# A helical minibinder on the sheet of a Bradyrhizobium DUF3224 protein

The starting design is a 65-residue minibinder that lays helices 1 and 3 across the strands of a DUF3224 domain-containing protein from Bradyrhizobium. Nothing here has been made or assayed, so all structures and binding effects are predictions.

Target sequence: MPSPNRTQRVSYKAGAENAKYTQQQFLDVGDVAGHQVRSYEIHRTFPTNPPVVNGLKIKETWTRGVSDYVDNNGSGSIYTVYAVENGDKFFTRGTVLAHSAGPGKLSSTTVSYITSGTGALANIRGIARTTGHADPKAGVNESQVEIEYSIGK

Starting binder: MKTKNEIASEAYLKGQALFEKIKKKLSKKEKEELEKEIQDFLKEFPIPGYSNQAKFLLSDLRFLQ

Folding the sequences together gives this model.
Amino acid sequence: MPSPNRTQRVSYKAGAENAKYTQQQFLDVGDVAGHQVRSYEIHRTFPTNPPVVNGLKIKETWTRGVSDYVDNNGSGSIYTVYAVENGDKFFTRGTVLAHSAGPGKLSSTTVSYITSGTGALANIRGIARTTGHADPKAGVNESQVEIEYSIGK
Amino acid sequence: MKTKNEIASEAYLKGQALFEKIKKKLSKKEKEELEKEIQDFLKEFPIPGYSNQAKFLLSDLRFLQ
């Protein structure tokens, strides 16, 4: 049994200028005003200062998720694909809480865990903690992410 | 009687407080106190959308040991 892997930490900003809602669909629930379910996809790139995991630069991420909000207050679920420069990937599953931050705007917290990886990241384990600010109908999304991870045997 | 918006606002605010605490370096006593707070949150907000983040926070706290 090799020694326990050292936990590593990476923190980065996913700026709104590099985050694009590529798909969003809203359905009114119809029980109270402003209650919508949403499915969505966000593509993120890192053209400057890309975050680094296990020595590999993150090239892009894809987040796919659902939300259940009344006027941007509520909860959601997401899955994120992290693609690194050599074509390897790791995957997370996360939970979102959101709170209205003014007309159309929200603040959020997301807690995620790493479910699996490929190639050099095959044995990656860890968690991610994210704070975010969004205006989904304006197509605006920014976040601050902290990942704590280790690479198993 | 609480509205859906009031429930959501309370869950966000209490959840955010837990989220901010877990980001700090915690003593053993503080981890034990935070675990109890997370368990109390799970009891107060049993709706899966809100309780799911608290479950992830609990796993995060136990992973950090």

Helix 1 runs from the target's V70 and N73, past L97 and H99, to T109 and R129. Helix 3 lies alongside, crossing T95 and V111 on its way to I127. Each trial modifies the best design so far, called the parent, and is compared with it. Replacements always refer to binder residues.

## Helix 3 over the middle of the sheet

Trial 1 is L57Y, at a helix 3 leucine resting on the target's V111. The predicted loss is large. Tyrosine still reaches V111 but finds no additional partner, and the binder's F19 loses touch with target T130. The ring may be too bulky here, disturbing the packing nearby.

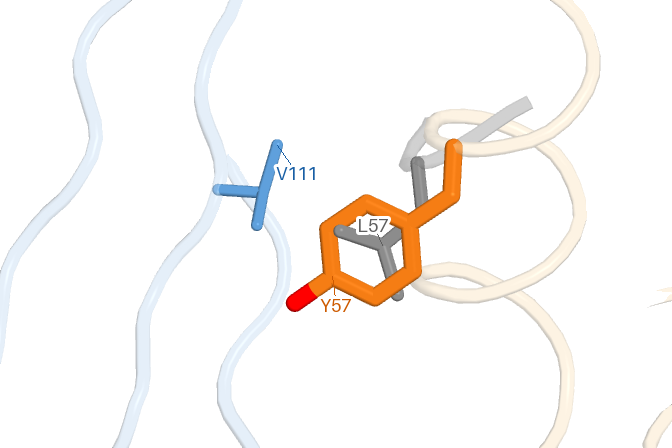
L57Y beside target V111, with the old side chain in gray, the new one in orange and target residues in blue. Here and below, any dashes link polar atoms that lie close in one sampled model; a bond that most other predictions lack is treated as absent in the text.

Trial 2 makes Q53E on the same helix. The glutamine hydrogen-bonds to the target backbone at T95 and T109, bonds to the T109 side chain, and packs against T95, L97 and V111. The variant is inferior by the score. Glutamate keeps only a hydrogen bond to T95 and contact with L97. It cannot donate hydrogen bonds as an amide does, and its charge probably suits this uncharged patch poorly.

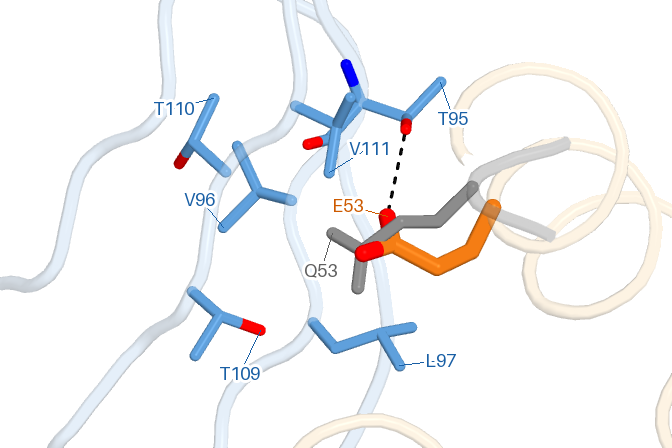
Q53E with target T95, L97, T109 and V111.

## The two ends of the interface

In trial 3, N5L replaces an asparagine that lies against the target's V70, near the start of helix 1. This is predicted to be beneficial, and L5 is carried forward. The leucine sits against target N73 instead. That exchange of partners hardly explains the gain, though leucine's greater preference for helices could contribute.

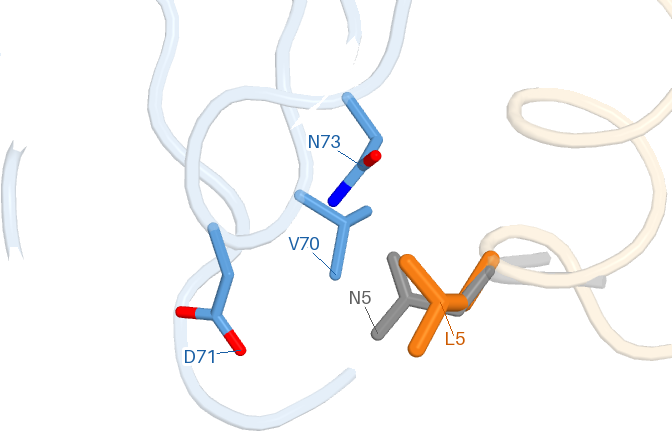
N5L near target V70, D71 and N73.

Trial 4 tries F63Y at the end of helix 3, where the parent's phenylalanine covers target R125 and G126. The variant is predicted to bind more weakly. Tyrosine makes no consistent contact with the target, perhaps because its hydroxyl cannot be accommodated with the ring in the original position.

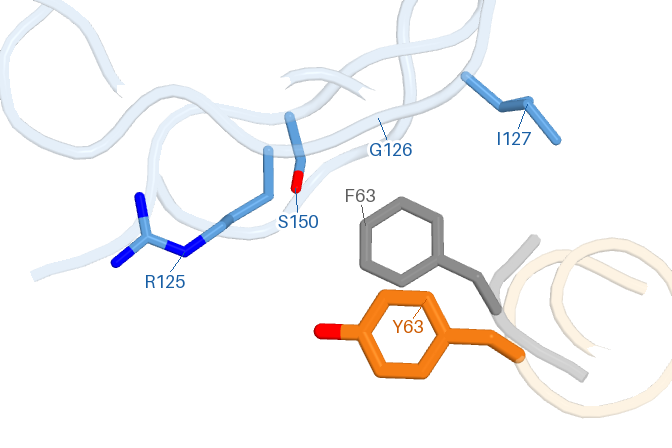
F63Y with target R125, G126, I127 and S150.

One turn back, trial 5 introduces D60Q. The aspartate touches the target's I127 and forms a salt bridge with R129. The replacement is predicted to be strongly deleterious, and the binder can no longer be placed reliably. Glutamine is polar but neutral, so the loss of the charge pair is the likeliest cause.

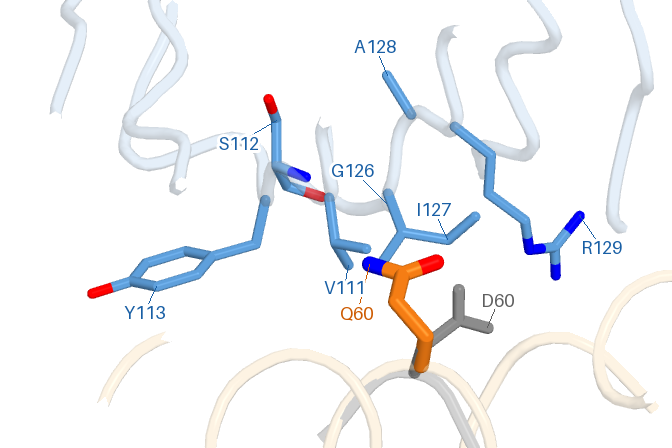
D60Q overlaid on the parent's pose, near target V111, I127 and R129.

## The face of helix 1

Trial 6 combines A8G/F19M. A8 sits against target N73, while F19 spreads over T109, V111, R129, T130 and T131. Together they give a large predicted loss. G8 only grazes the target and M19 retains just T109 and R129, although the binder's K23 now meets R129. Glycine may loosen the helix and methionine covers less surface, but the trial cannot separate these effects.

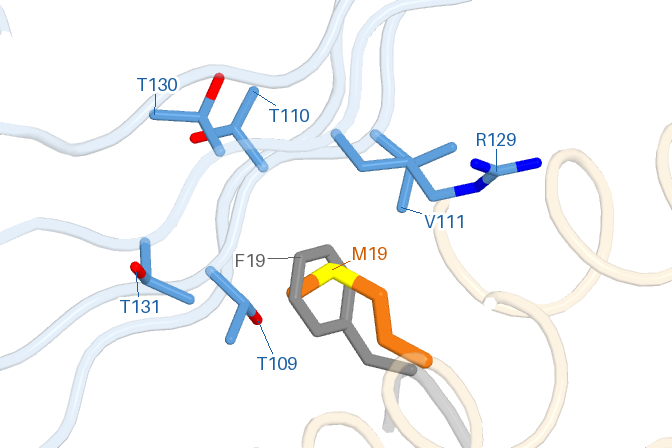
F19M with target T109, V111, R129, T130 and T131.

Y12D, in trial 7, replaces a tyrosine lying across the target's L97, A98, H99, S107 and S108. The result is far inferior by the score. No dependable binding arrangement emerges, presumably because a short, charged side chain cannot cover the broad patch that the ring occupied.

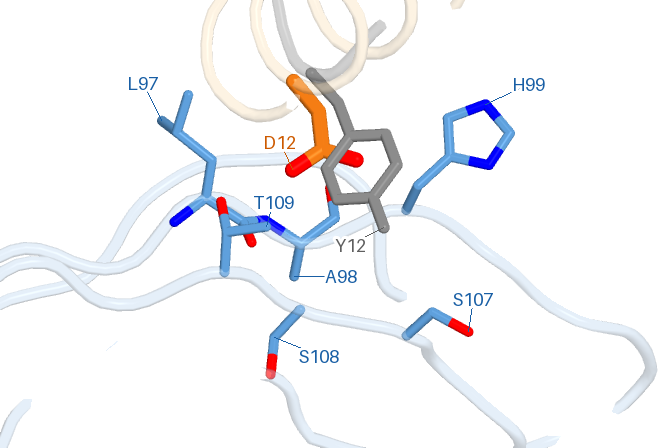
Y12D overlaid on the parent's pose, with target L97, A98, H99 and S107 to T109.

Trial 8 makes K4S, where the parent's lysine leans on target H35 and V70. The prediction is weaker binding. Serine only brushes V70, which suggests that lysine's long carbon chain provides useful reach at this edge.

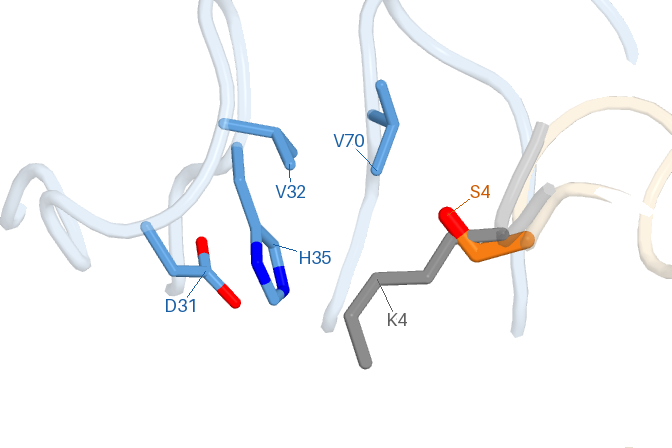
K4S near target D31, V32, H35 and V70.

Trial 9 pairs Y12W/L64K. Y12 covers the target patch around L97, H99 and S107, and L64, in the tail after helix 3, touches I127. The pair is predicted to bind more tightly, and both replacements enter the parent.

W12 keeps the tyrosine's partners and adds T109, while K64 ends up near the like-charged R129. Elsewhere, the binder's S9 loses a hydrogen bond to H99, Q16 leaves T109, and Q53 shifts its hydrogen bond from the backbone of T95 to the side chain. The larger ring is a plausible source of the gain, but neither replacement is tested alone.

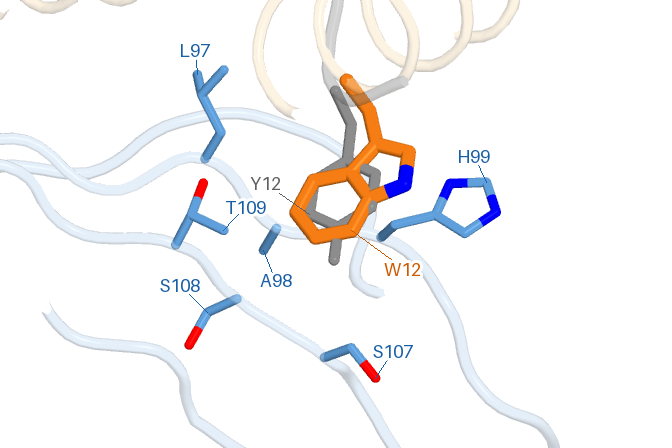
Y12W with target L97, A98, H99, S107, S108 and T109.

Trial 10 changes one residue, F19L, at the ring spanning target T109, V111 and R129 through T131. A large predicted loss follows. Leucine holds only T109 and R129, and the binder's W12 slips off S108 and T109. Q53 regains hydrogen bonds to the target backbone, without rescuing the design. Hydrophobicity alone seems insufficient at position 19, where the flat ring bridges neighboring strands.

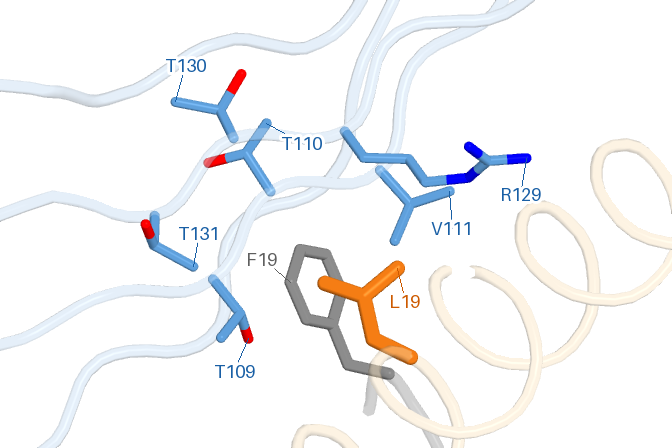
F19L with target T109, V111, R129, T130 and T131.

## Helix 3 and the margins of helix 1

Trial 11 applies the same exchange to helix 3 with F56L. This phenylalanine lies over the target's R93, G94, T95, V111 and Y113. The variant is predicted to bind much more weakly. Leucine keeps G94, V111 and Y113 but no longer reaches R93 or T95. Having no side chain, G94 leaves a shallow space that an aromatic ring probably fills better.

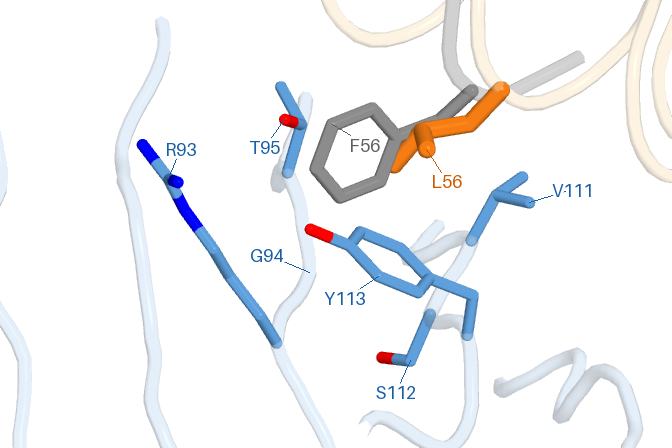
F56L with target R93, G94, T95, V111 and Y113.

Trial 12 brings together G49R/L57N on helix 3. G49 scarcely meets target S75, and L57 rests on V111. By the score the pair is far inferior, and its position on the target becomes uncertain. Arginine may crowd a spot where glycine fits, or asparagine may spoil a nonpolar contact, and either could be responsible.

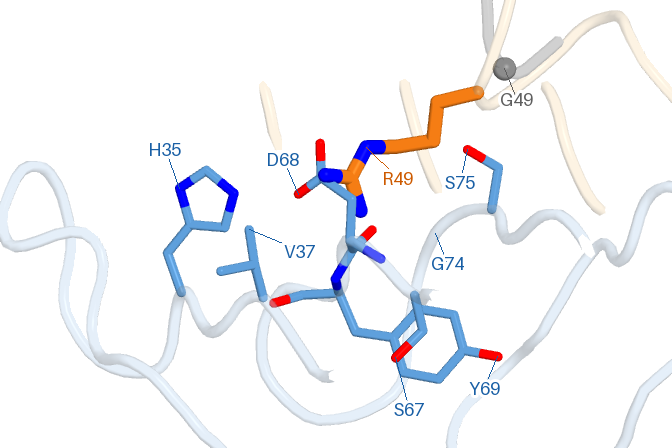
G49R overlaid on the parent's pose, near target H35, Y69, G74 and S75.

In trial 13, F19L/I22Q changes the ring over target T109, V111 and R129 through T131, along with a helix 1 isoleucine that just grazes R129. The combination is predicted to be strongly deleterious. L19 again keeps only T109 and R129, and Q22 remains peripheral. Since F19L alone gives a large predicted loss, little can be concluded about I22Q, except that it does not compensate.

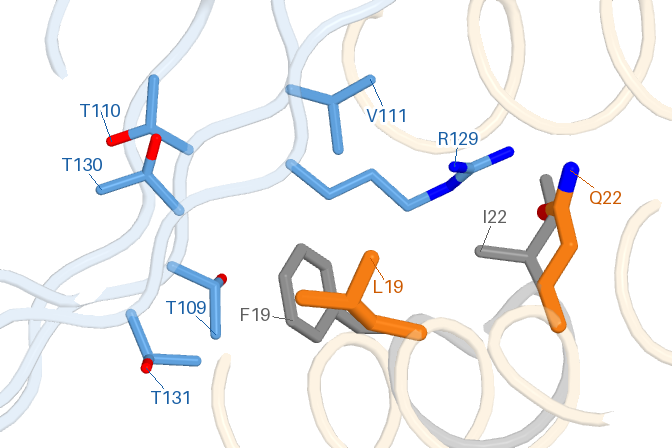
F19L/I22Q with target T109, V111 and R129 to T131.

Trial 14 is A11S, at a helix 1 alanine with only glancing contact to target L97. The predicted loss is large. Serine touches L97 just as lightly, while the binder's F19 loses T130, Y50 loses S75, and Q53's hydrogen bonds rearrange. These shifts do not readily explain the size of the effect. Serine might destabilize the helix or the binder's own core.

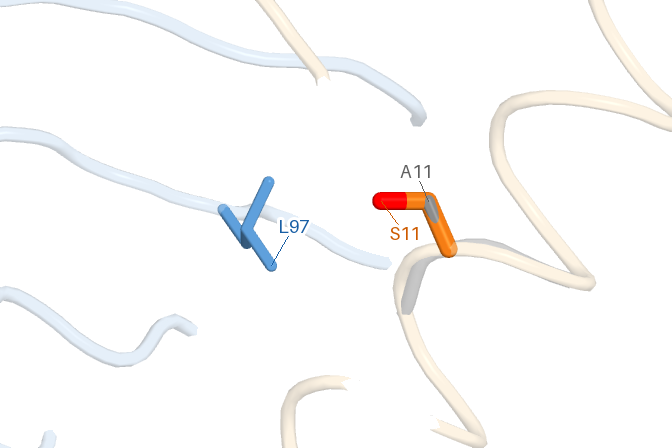
A11S beside target L97.

## The aromatic positions and their neighbors

Trial 15 tests W12K, replacing the tryptophan that covers target L97 to H99 and S107 to T109. Predicted binding is much weaker, and no convincing complex is obtained. With aspartate and lysine both faring badly here, the site appears to need a broad ring rather than a charge of either sign.

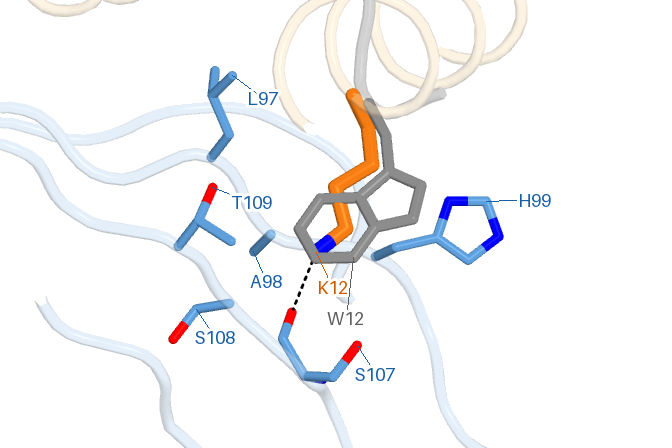
W12K with target L97, A98, H99, S107, S108 and T109.

Trial 16 makes N52E/F56Y on helix 3. In the parent, N52 only skims target T95, and F56 covers R93 to T95, V111 and Y113. The pair is predicted to be neutral, so the parent is kept. E52 forms a salt bridge with R93, while Y56 hydrogen-bonds to R93, retains the ring's contacts and adds S112. The new polar interactions may merely repay the cost of shedding water, or the two replacements may offset each other.

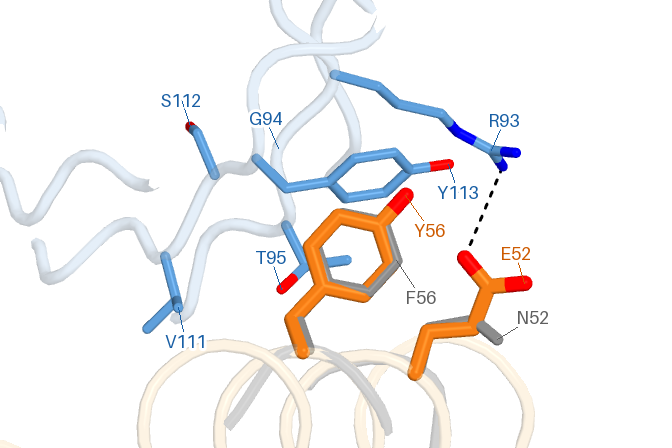
N52E/F56Y with target R93, G94, T95, V111, S112 and Y113.

F19R is trial 17, again at the ring lying on target T109, V111 and R129 through T131. It is predicted to be highly deleterious, leaving the binder without a well-defined placement. Arginine removes the aromatic surface, as leucine and methionine do, and probably adds repulsion from R129.

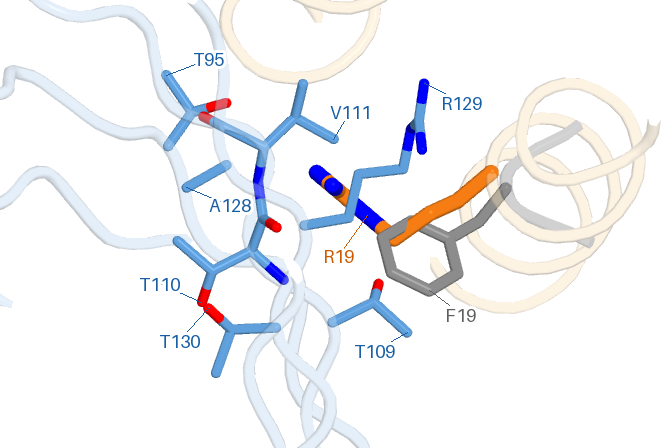
F19R overlaid on the parent's pose, near target T109, V111, R129 and T130.

Trial 18 tries K23Q, one turn along helix 1, where lysine makes only slight contact with target R129. The score is essentially unchanged, and the parent stays. Glutamine is just as marginal, suggesting that this position is too loosely engaged for its charge to matter much.

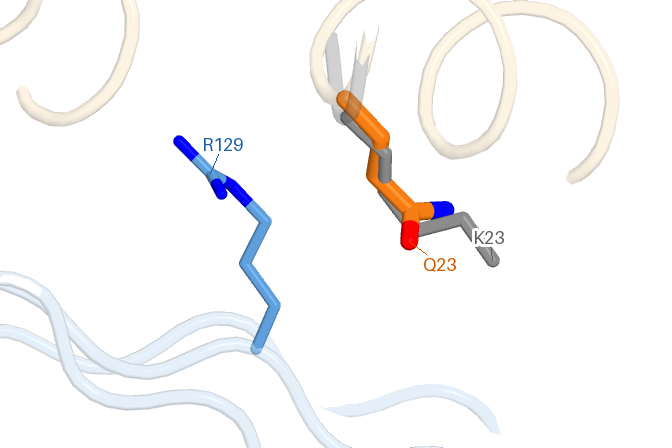
K23Q beside target R129.

Trial 19 makes Q53H. In the current parent, this helix 3 glutamine hydrogen-bonds to target T95 and packs against T95, L97 and V111. The result is a predicted gain, and H53 is kept. Histidine preserves those interactions and adds a hydrogen bond to the T95 backbone. Unlike glutamate, its ring can both donate and accept hydrogen bonds while uncharged, which may suit this mixed polar and nonpolar patch.

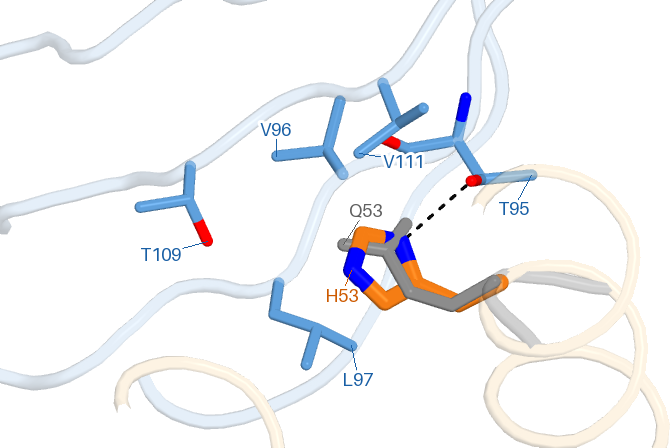
Q53H with target T95, V96, L97, T109 and V111.

## The whole interface

The best design overall carries N5L/Y12W/Q53H/L64K. It is far superior to the start by the score, and its interface is modelled with confidence.

Final binder: MKTKLEIASEAWLKGQALFEKIKKKLSKKEKEELEKEIQDFLKEFPIPGYSNHAKFLLSDLRFKQ

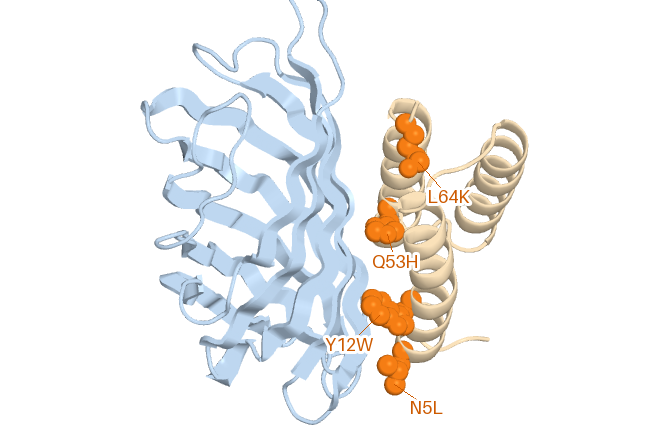
The final complex, with the target in pale blue, the binder in pale orange and the side chains that differ from the start as orange spheres.

The predictions favor a binder that covers this sheet with aromatic rings. Position 12 wants a large one over target L97, H99 and S107, with tryptophan in the best design. Position 19 favors phenylalanine across T109, V111 and R129. Position 56 wants a ring over G94, either phenylalanine or, at least alongside E52, tyrosine. At position 63, phenylalanine is preferred to tyrosine.

The favored polar contacts are histidine at 53, bonded to target T95, and aspartate at 60, paired with R129. Around them, the predictions support a long side chain at 4, leucine at 5 and 57, and alanine at 11. Position 23 accepts lysine or glutamine, while the value of K64 on its own is unresolved.

The replacements to avoid, on these predictions, are those that put a charge or a non-aromatic side chain in place of the rings at 12, 19 and 56, put an acid at 53, neutralize 60, or crowd 57 with tyrosine.